The starting design was a 63-residue minibinder whose two helices were modelled against a small secreted protein from Thermomonospora. Its first helix lay along a largely nonpolar stretch of the target, while its second helix rested mainly against a neighbouring loop.

Target sequence: MRLRTTLGVLAIGGAMLTSTACLPGLTSSAEQKTACANMLRELQAIPSKVSQNLTNPTAAAQVYDDAAGTLRSEGQKAGGDVQTAAEKVANDLEDLGQTLRDAGNGNPSIPDTSKITSSGAELERACNN

Starting binder sequence: NKSVKDLLDDPVAALIEAIGSYKIEKNKNDPEGLKAAKRAHESRKRYHLEKRRRRKAAEAASQ

Predicted starting complex, target first:
């Protein structure tokens, strides 16, 4: 099955298909760079989305859960250490969302930021390698 | 532009603002509750800023 040449049909489309995916080092680096950029963009969007929901804790918490989903999806595209670190940041974003839900249910707390600082640093290292 | 670890300060700050805004609004018609909500909000903000300041100082010291 690994010697199938049927995928060669896609190469016939030449101008719209590039062989960059067949250059392992360059393709892997490009996919990782794109995923990391998308994750940074998602993280940058969180404050404005939360600010649109300041009096609705459930809706504001969903912003963190949605961002976590995006980080997991982009992490899977990158694979490797980026995927591992993105999963940790996603878990910590969901914990922030839960903190907000707890406050909405009458149980406010001070967010523990040490975990997301640590997972964020891990993601930064993975994206820079 | 920003590093990932620096960007994560912004989602945390947004969370703190959301908690504070919700508690303040919930207590807008209770003068004592409103005072307490505002004080708690300032306390959460100060805690976050101080943790950020200490983290930045530790990073500078290890360069």
């Amino acid at each position: 099955m690994r010697l199938r040449t049927t995928l060669g049909v896609l190469a016939i489309g030449g101008a719209m298909l590039t062989s960059t995916a067949c250059l392992p080092g360059l393709t892997s680096s490009a996919e990782q760079k794109t995923a990391c950029a998308n994750m940074l963009r998602e993280l940058q969007a969180i404050p404005s989305k939360v600010s649109q929901n300041l009096t609705n804790p459930t809706a504001a918490a969903q912003v963190y859960d949605d961002a976590a989903g995006t980080l997991r999806s982009e992490g899977q595209k990158a694979g490797g250490d980026v995927q591992t670190a993105a999963e940790k940041v996603a878990n910590d974003l969901e914990d922030l969302g839960q903190t907000l839900r707890d406050a909405g249910n009458g149980n406010p707390s001070i967010p523990d930021t040490s975990k997301i600082t640590s997972s964020g640093a891990e993601l930064e290292r993975a994206c820079n390698n | 532009n920003k590093s990932v670890k620096d960007l994560l300060d912004d989602p945390v700050a947004a969370l703190i603002e959301a908690i504070g805004s919700y508690k303040i609004e919930k207590n807008k018609n209770d003068p004592e509750g409103l005072k307490a909500a505002k004080r708690a909000h300032e306390s959460r903000k100060r805690y976050h800023l101080e943790k950020r300041r200490r983290r930045k100082a530790a990073e500078a010291a290890s360069q």

At one end of the first helix, Val4, Leu7 and Leu8 covered a patch including target Leu40, Leu43 and Ile116, while Ser3 and Lys5 made polar contacts with target Glu124. In the middle, the backbone at Pro11 and Leu15 hydrogen bonded to target Tyr64, and farther along Tyr22 reached target Pro57 and Gly104. From the second helix, Arg44 and Tyr47 met target Ile110.

All structures and outcomes were computed rather than measured, with each mutation judged by how a prediction rated the interface. Every variant was built on the best design so far, called the baseline, and compared with it. Residues belong to the binder unless assigned to the target.

The Ile19→Leu mutation in the first helix was predicted to be harmful. Isoleucine had rested on target Ala103, whereas leucine turned to target Thr99, Leu100 and Pro111. Elsewhere, Lys5 lost its salt bridge to target Glu124, Val4 left target Gly120, and Leu15 stopped packing against target Tyr64. Moving the side-chain branch may have altered how the whole helix sat, and isoleucine was retained.

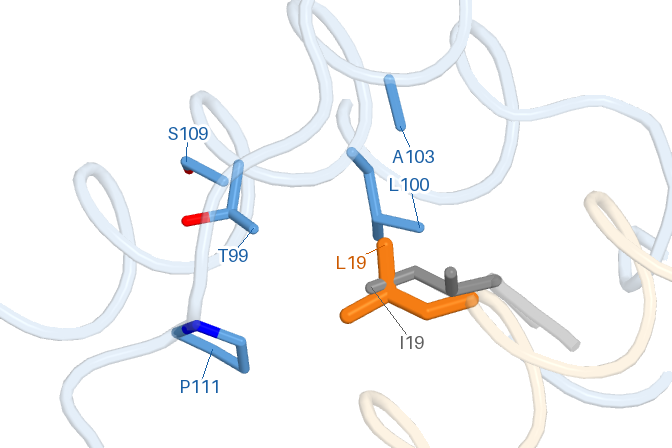
Ile19→Leu beside target Thr99, Leu100, Ala103 and Pro111, with the old side chain in gray, the new one in orange and target residues in blue. The close-ups each come from a single predicted structure, whose polar contacts are dashed; only those that persist from model to model count as bonds in the text.

Combining Ser3→Lys with Ile19→Phe was predicted to be very harmful. Lys3 still touched target Glu124 but lacked serine's hydrogen bond. The phenyl ring kept target Ala103 and reached target Pro108, while Tyr22 lost its hydrogen bond to the backbone of target Gly104 and Leu15 left target Thr99. The ring may have displaced its neighbours, although either mutation could have been responsible.

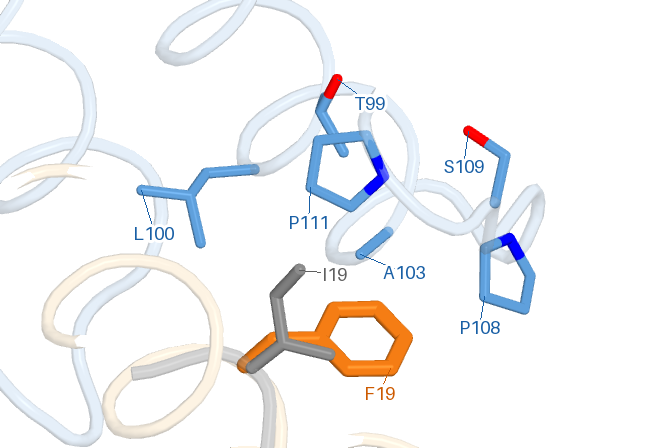
Ile19→Phe with target Leu100, Ala103, Pro108 and Pro111.

A variant carrying Leu8→Gln and Ser21→Gly was predicted to be severely harmful. It could not be placed reliably on the target, so its contacts were unknown. Previously, Leu8 had lain against target Leu43 and Ile116, and Ser21 against target Leu54. A polar amide suits a hydrophobic patch poorly and glycine tends to destabilize helices, so both may have contributed.

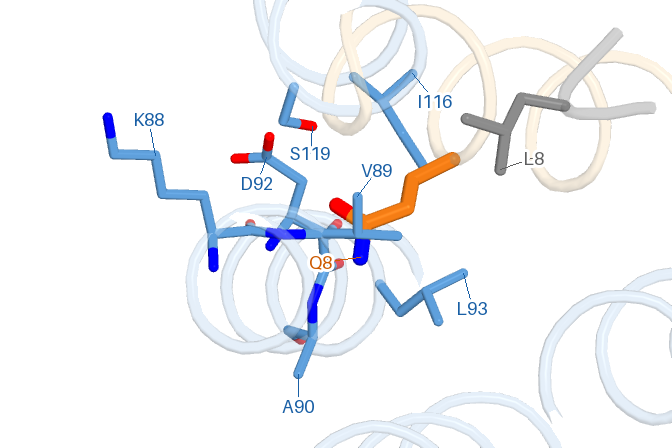
Leu8→Gln, superimposed on the baseline pose, near target Val89, Leu93 and Ile116.

In the second helix, His48→Phe was predicted to be helpful. Histidine had only grazed target Thr113, whereas phenylalanine settled against it. The less polar ring plausibly made a better partner for the threonine's methyl group, with less cost in shedding water. Phe48 was carried into the new baseline.

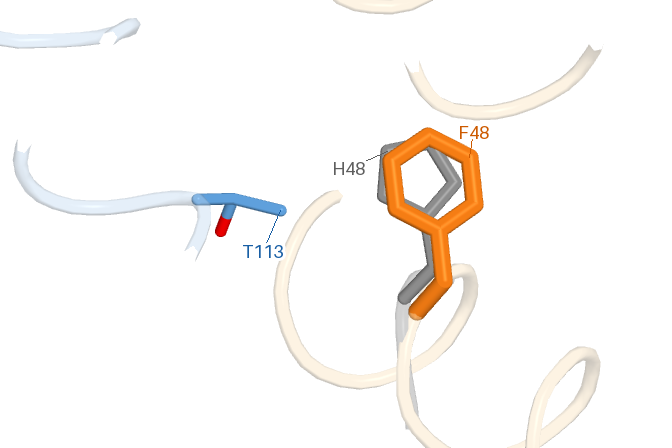
His48→Phe next to target Thr113.

Leu7→Ala and Glu17→Met together were predicted to be harmful. Leu7 had covered target Leu40 and Gln44, but alanine kept only a faint contact with the former, and Val4 lost target Gly120. Position 17 scarcely reached target Leu54 with either side chain. Lost hydrophobic surface at position 7 was the likelier cause, though it was not tested separately.

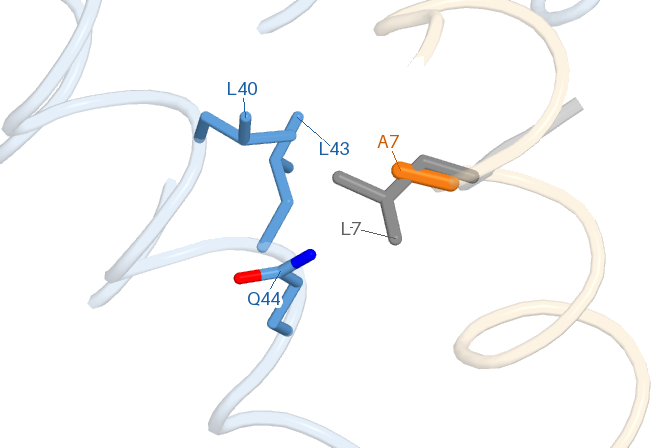
Leu7→Ala with target Leu40, Leu43 and Gln44.

The pairing of Leu8→Arg and Ile19→Tyr was predicted to be strongly harmful. Arginine abandoned leucine's contacts with target Leu43, Val89 and Ile116, instead meeting target Gly120 and hydrogen bonding to the backbone of target Thr117. Tyr19 spread across target Thr99, Leu100, Ala103 and Pro111 and bonded to the backbone of target Ser109. Asp10 and Pro11 also gained contacts, but Lys5 lost target Ala121 and Glu124, and Ile16 lost target Pro111. The additions apparently could not offset these losses and the vacated hydrophobic patch.

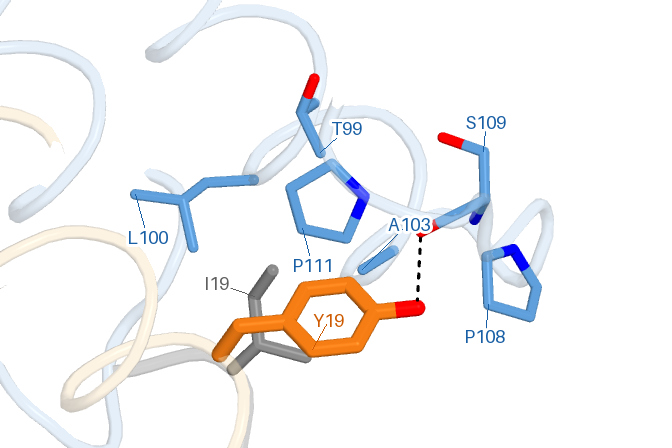
Ile19→Tyr among target Thr99, Leu100, Ala103, Ser109 and Pro111.

On its own, Asp10→Ser was predicted to be harmful. Both side chains sat at the margin of the interface, just brushing target Pro47 from the first helix. The contacts did not explain the result, and aspartate stayed in the baseline.

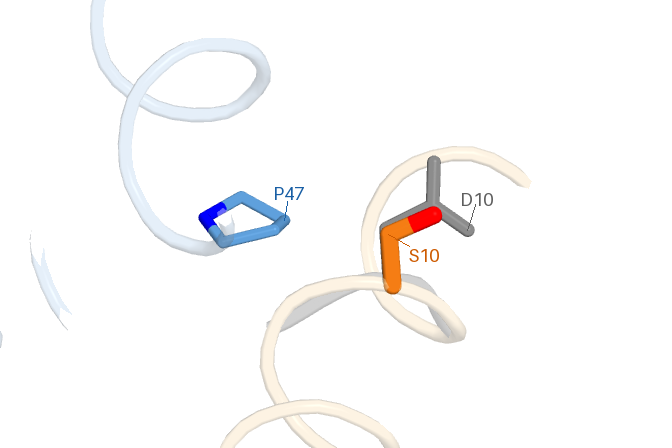
Asp10→Ser beside target Pro47.

Introducing Leu15→Ala with Lys23→Leu was predicted to be helpful. Alanine preserved the backbone hydrogen bond to target Tyr64 but gave up packing against target Leu96, Thr99, Leu100 and Pro111. Ile19 picked up target Leu100 and Pro111, although Ala18 lost the former. Leu23 sat against target Pro108, which lysine had only skimmed. A smaller residue at 15 may have let Ile19 settle while Leu23 supplied a nonpolar partner for the proline ring. Both mutations entered the baseline, with their separate contributions unresolved.

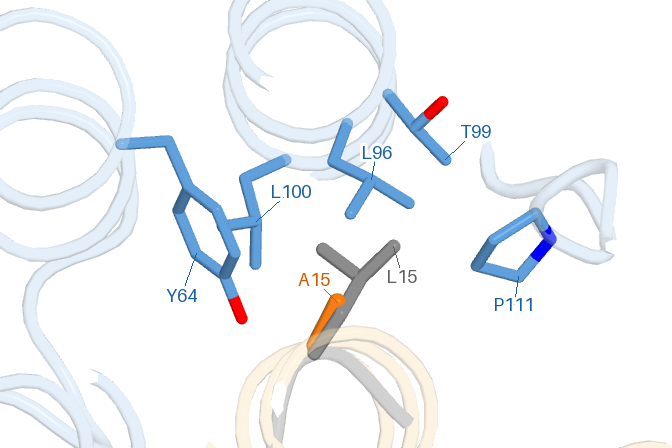
Leu15→Ala with target Tyr64, Leu96, Thr99, Leu100 and Pro111.

Glu17→Ile with Tyr47→His was predicted to be harmless, with no clear gain. Position 17 remained at the fringe of target Leu54, and histidine lay against target Ile110 as tyrosine had. The smaller ring seemed adequate for this loop contact, and the baseline was left unchanged.

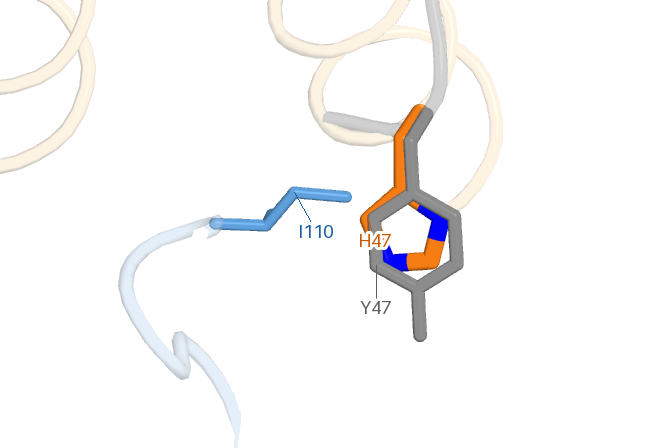
Tyr47→His beside target Ile110.

The single mutation Leu8→Glu was predicted to be harmful. Glutamate retained target Ile116 but lost target Leu43 and Val89, while Pro11 gained target Leu93. Because position 8 changed alone, this variant directly supported a preference for leucine there, probably because a carboxylate is costly to remove from water and place among aliphatic side chains.

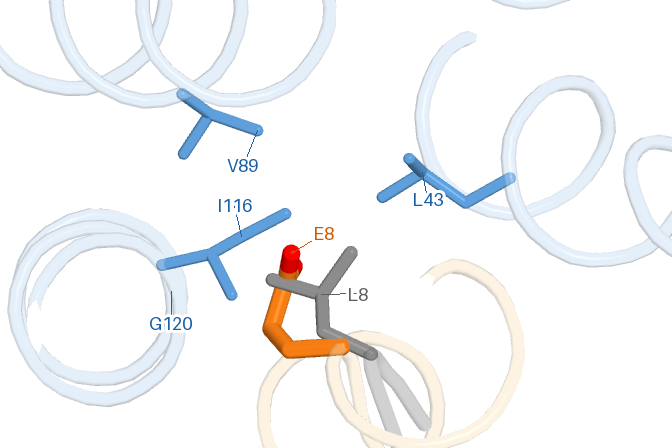
Leu8→Glu with target Leu43, Val89, Ile116 and Gly120.

For Leu8→Trp plus Arg55→Thr, the predicted effect was very harmful. Tryptophan kept target Leu43, Val89 and Ile116, extended to target Gly120 and Leu123, and hydrogen bonded to the glycine's backbone. In the second helix, Thr55 hardly reached target Thr117, on which arginine had rested. The indole may have been too bulky despite its added contacts, or the long arginine may have mattered; the variant did not distinguish these possibilities.

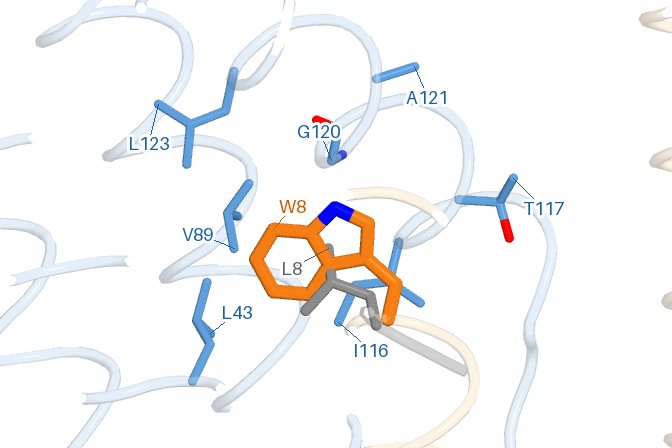
Leu8→Trp among target Leu43, Val89, Ile116, Gly120 and Leu123.

Arg44→Gln was predicted to be harmful. Arginine had lain against target Ile110, whereas the shorter glutamine made only glancing contacts along the target loop from Ser109 to Pro111. Val12 lost target Leu96, although Tyr22 gained target Ala103 and Lys51 hydrogen bonded to target Thr113. Arginine's reach probably helped the second helix engage this loop.

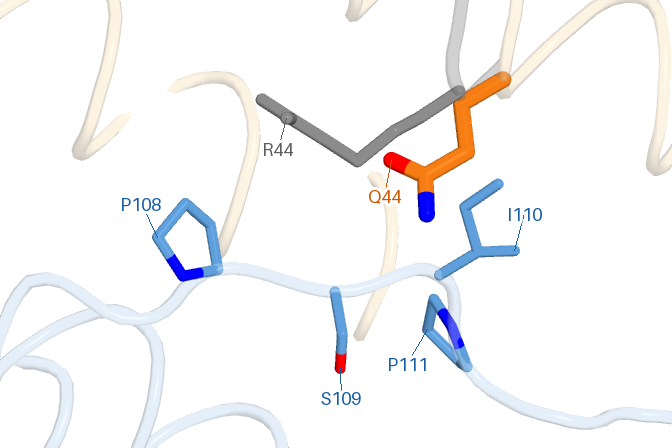
Arg44→Gln alongside target Pro108, Ser109, Ile110 and Pro111.

Made together, Asp9→Glu and Pro11→Ala were predicted to be helpful. Asp9 had lacked any stable target contact, and glutamate only just reached target Thr117. Ala11 kept proline's contact with target Ile46 and its backbone hydrogen bond to target Tyr64, while Leu7 gained target Leu43 and Ala15 gained target Leu100. Both new residues favor helices more than those they replaced, so a more regular first helix was a plausible explanation. Neither could be credited alone, and both joined the baseline.

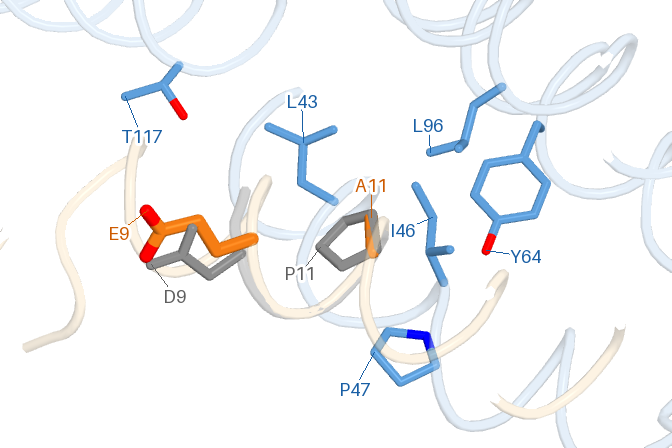
Pro11→Ala and Asp9→Glu with target Ile46, Pro47, Tyr64 and Thr117.

The double mutation Ala15→Tyr and Ile19→Tyr was predicted to be highly harmful. Tyr15 kept alanine's contacts and added target Leu96, Thr99 and Pro111. Tyr19 exchanged target Pro111 for target Pro108 and hydrogen bonded to the backbone of target Ser109. Meanwhile, Ile16, Leu23 and Tyr47 lost their respective contacts with target Pro111, Pro108 and Ile110. Two large rings one helical turn apart may have crowded the rest of the binder away from this loop.

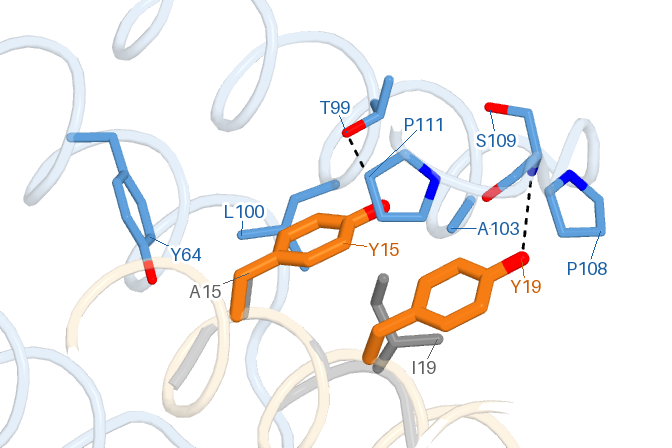
Ala15→Tyr and Ile19→Tyr with target Tyr64, Leu100, Pro108, Ser109 and Pro111.

Near the start of the first helix, Lys5→Leu was predicted to be essentially neutral. Leucine kept lysine's contacts with target Thr117 and Ala121 and added target Gly120. Val4 gained target Leu123 and Val12 gained target Ile116, but Lys51 lost a hydrogen bond to target Ser114. The positive charge appeared dispensable in this baseline, where Lys5 no longer formed its original salt bridge. The mutation was not adopted.

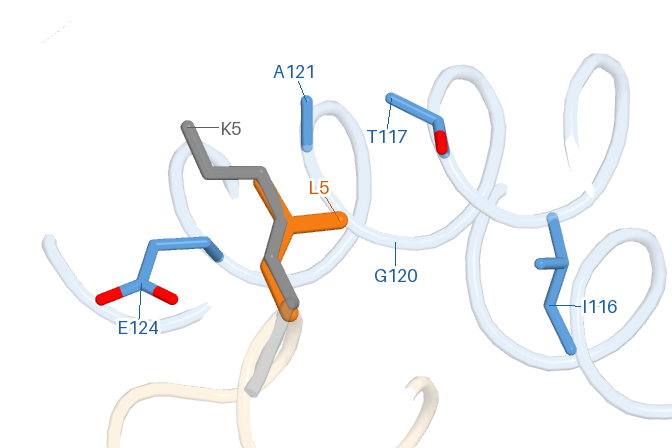
Lys5→Leu near target Thr117, Gly120, Ala121 and Glu124.

Leu7→Phe combined with Ala18→Gly was predicted to be harmless but no improvement. Phenylalanine held target Leu40 and Gln44 while losing target Leu43, and glycine weakened alanine's contact with target Leu54. Ile19 gained target Thr99, whereas Val12 left target Thr113 and Ala15 left target Leu100. A large nonpolar residue seemed acceptable at position 7, although opposing effects could have cancelled. The baseline was kept.

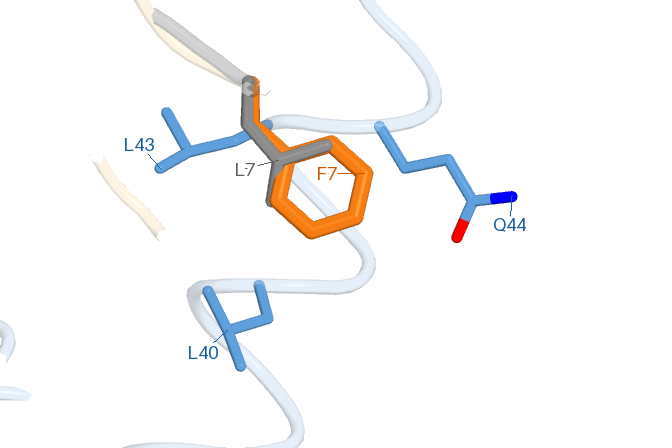
Leu7→Phe with target Leu40, Leu43 and Gln44.

The best design overall carried Asp9→Glu, Pro11→Ala, Leu15→Ala, Lys23→Leu and His48→Phe. It was predicted to be far better than the starting design, and its interface was modelled with confidence.

Final binder sequence: NKSVKDLLEDAVAAAIEAIGSYLIEKNKNDPEGLKAAKRAHESRKRYFLEKRRRRKAAEAASQ

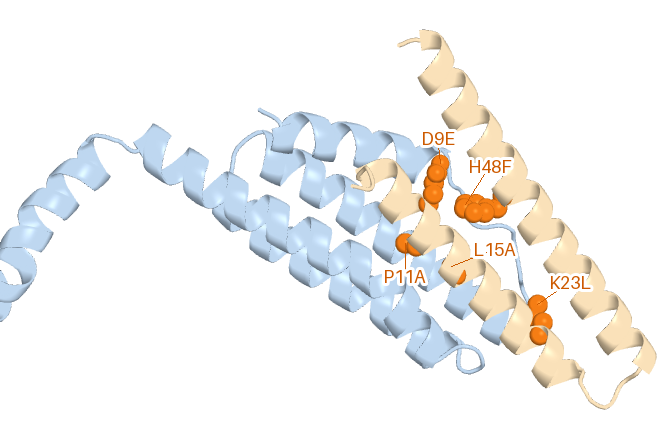
The whole final complex, with the target in pale blue, the binder in pale orange and side chains that differ from the start as orange spheres.

Against this target, the predictions favored a first helix with a nonpolar face of closely matched side-chain sizes. Leucine was preferred at position 8, against target Leu43, Val89 and Ile116, with a sizeable hydrophobic residue at 7 over target Leu40. The best model had small alanines at 11 and 15, where the backbone bonded to target Tyr64, followed by Ile19 against target Leu100, Ala103 and Pro111 and Leu23 against target Pro108. On the second helix, the predictions favored the long Arg44 at target Ile110 and the nonpolar ring of Phe48 at target Thr113. Positions 5, 17 and 47 appeared more permissive, whereas Asp10 was preferred over serine despite its marginal contact.

The predictions argued against glutamate at 8, leucine at 19 and glutamine at 44. With less certainty, because the mutations came in pairs, they also disfavored other polar or oversized residues at 8, alanine at 7 and aromatic rings at 15 or 19. Several disfavored side chains gained contacts while their neighbours lost them, suggesting that the fit of the whole helix mattered more than the reach of any single residue.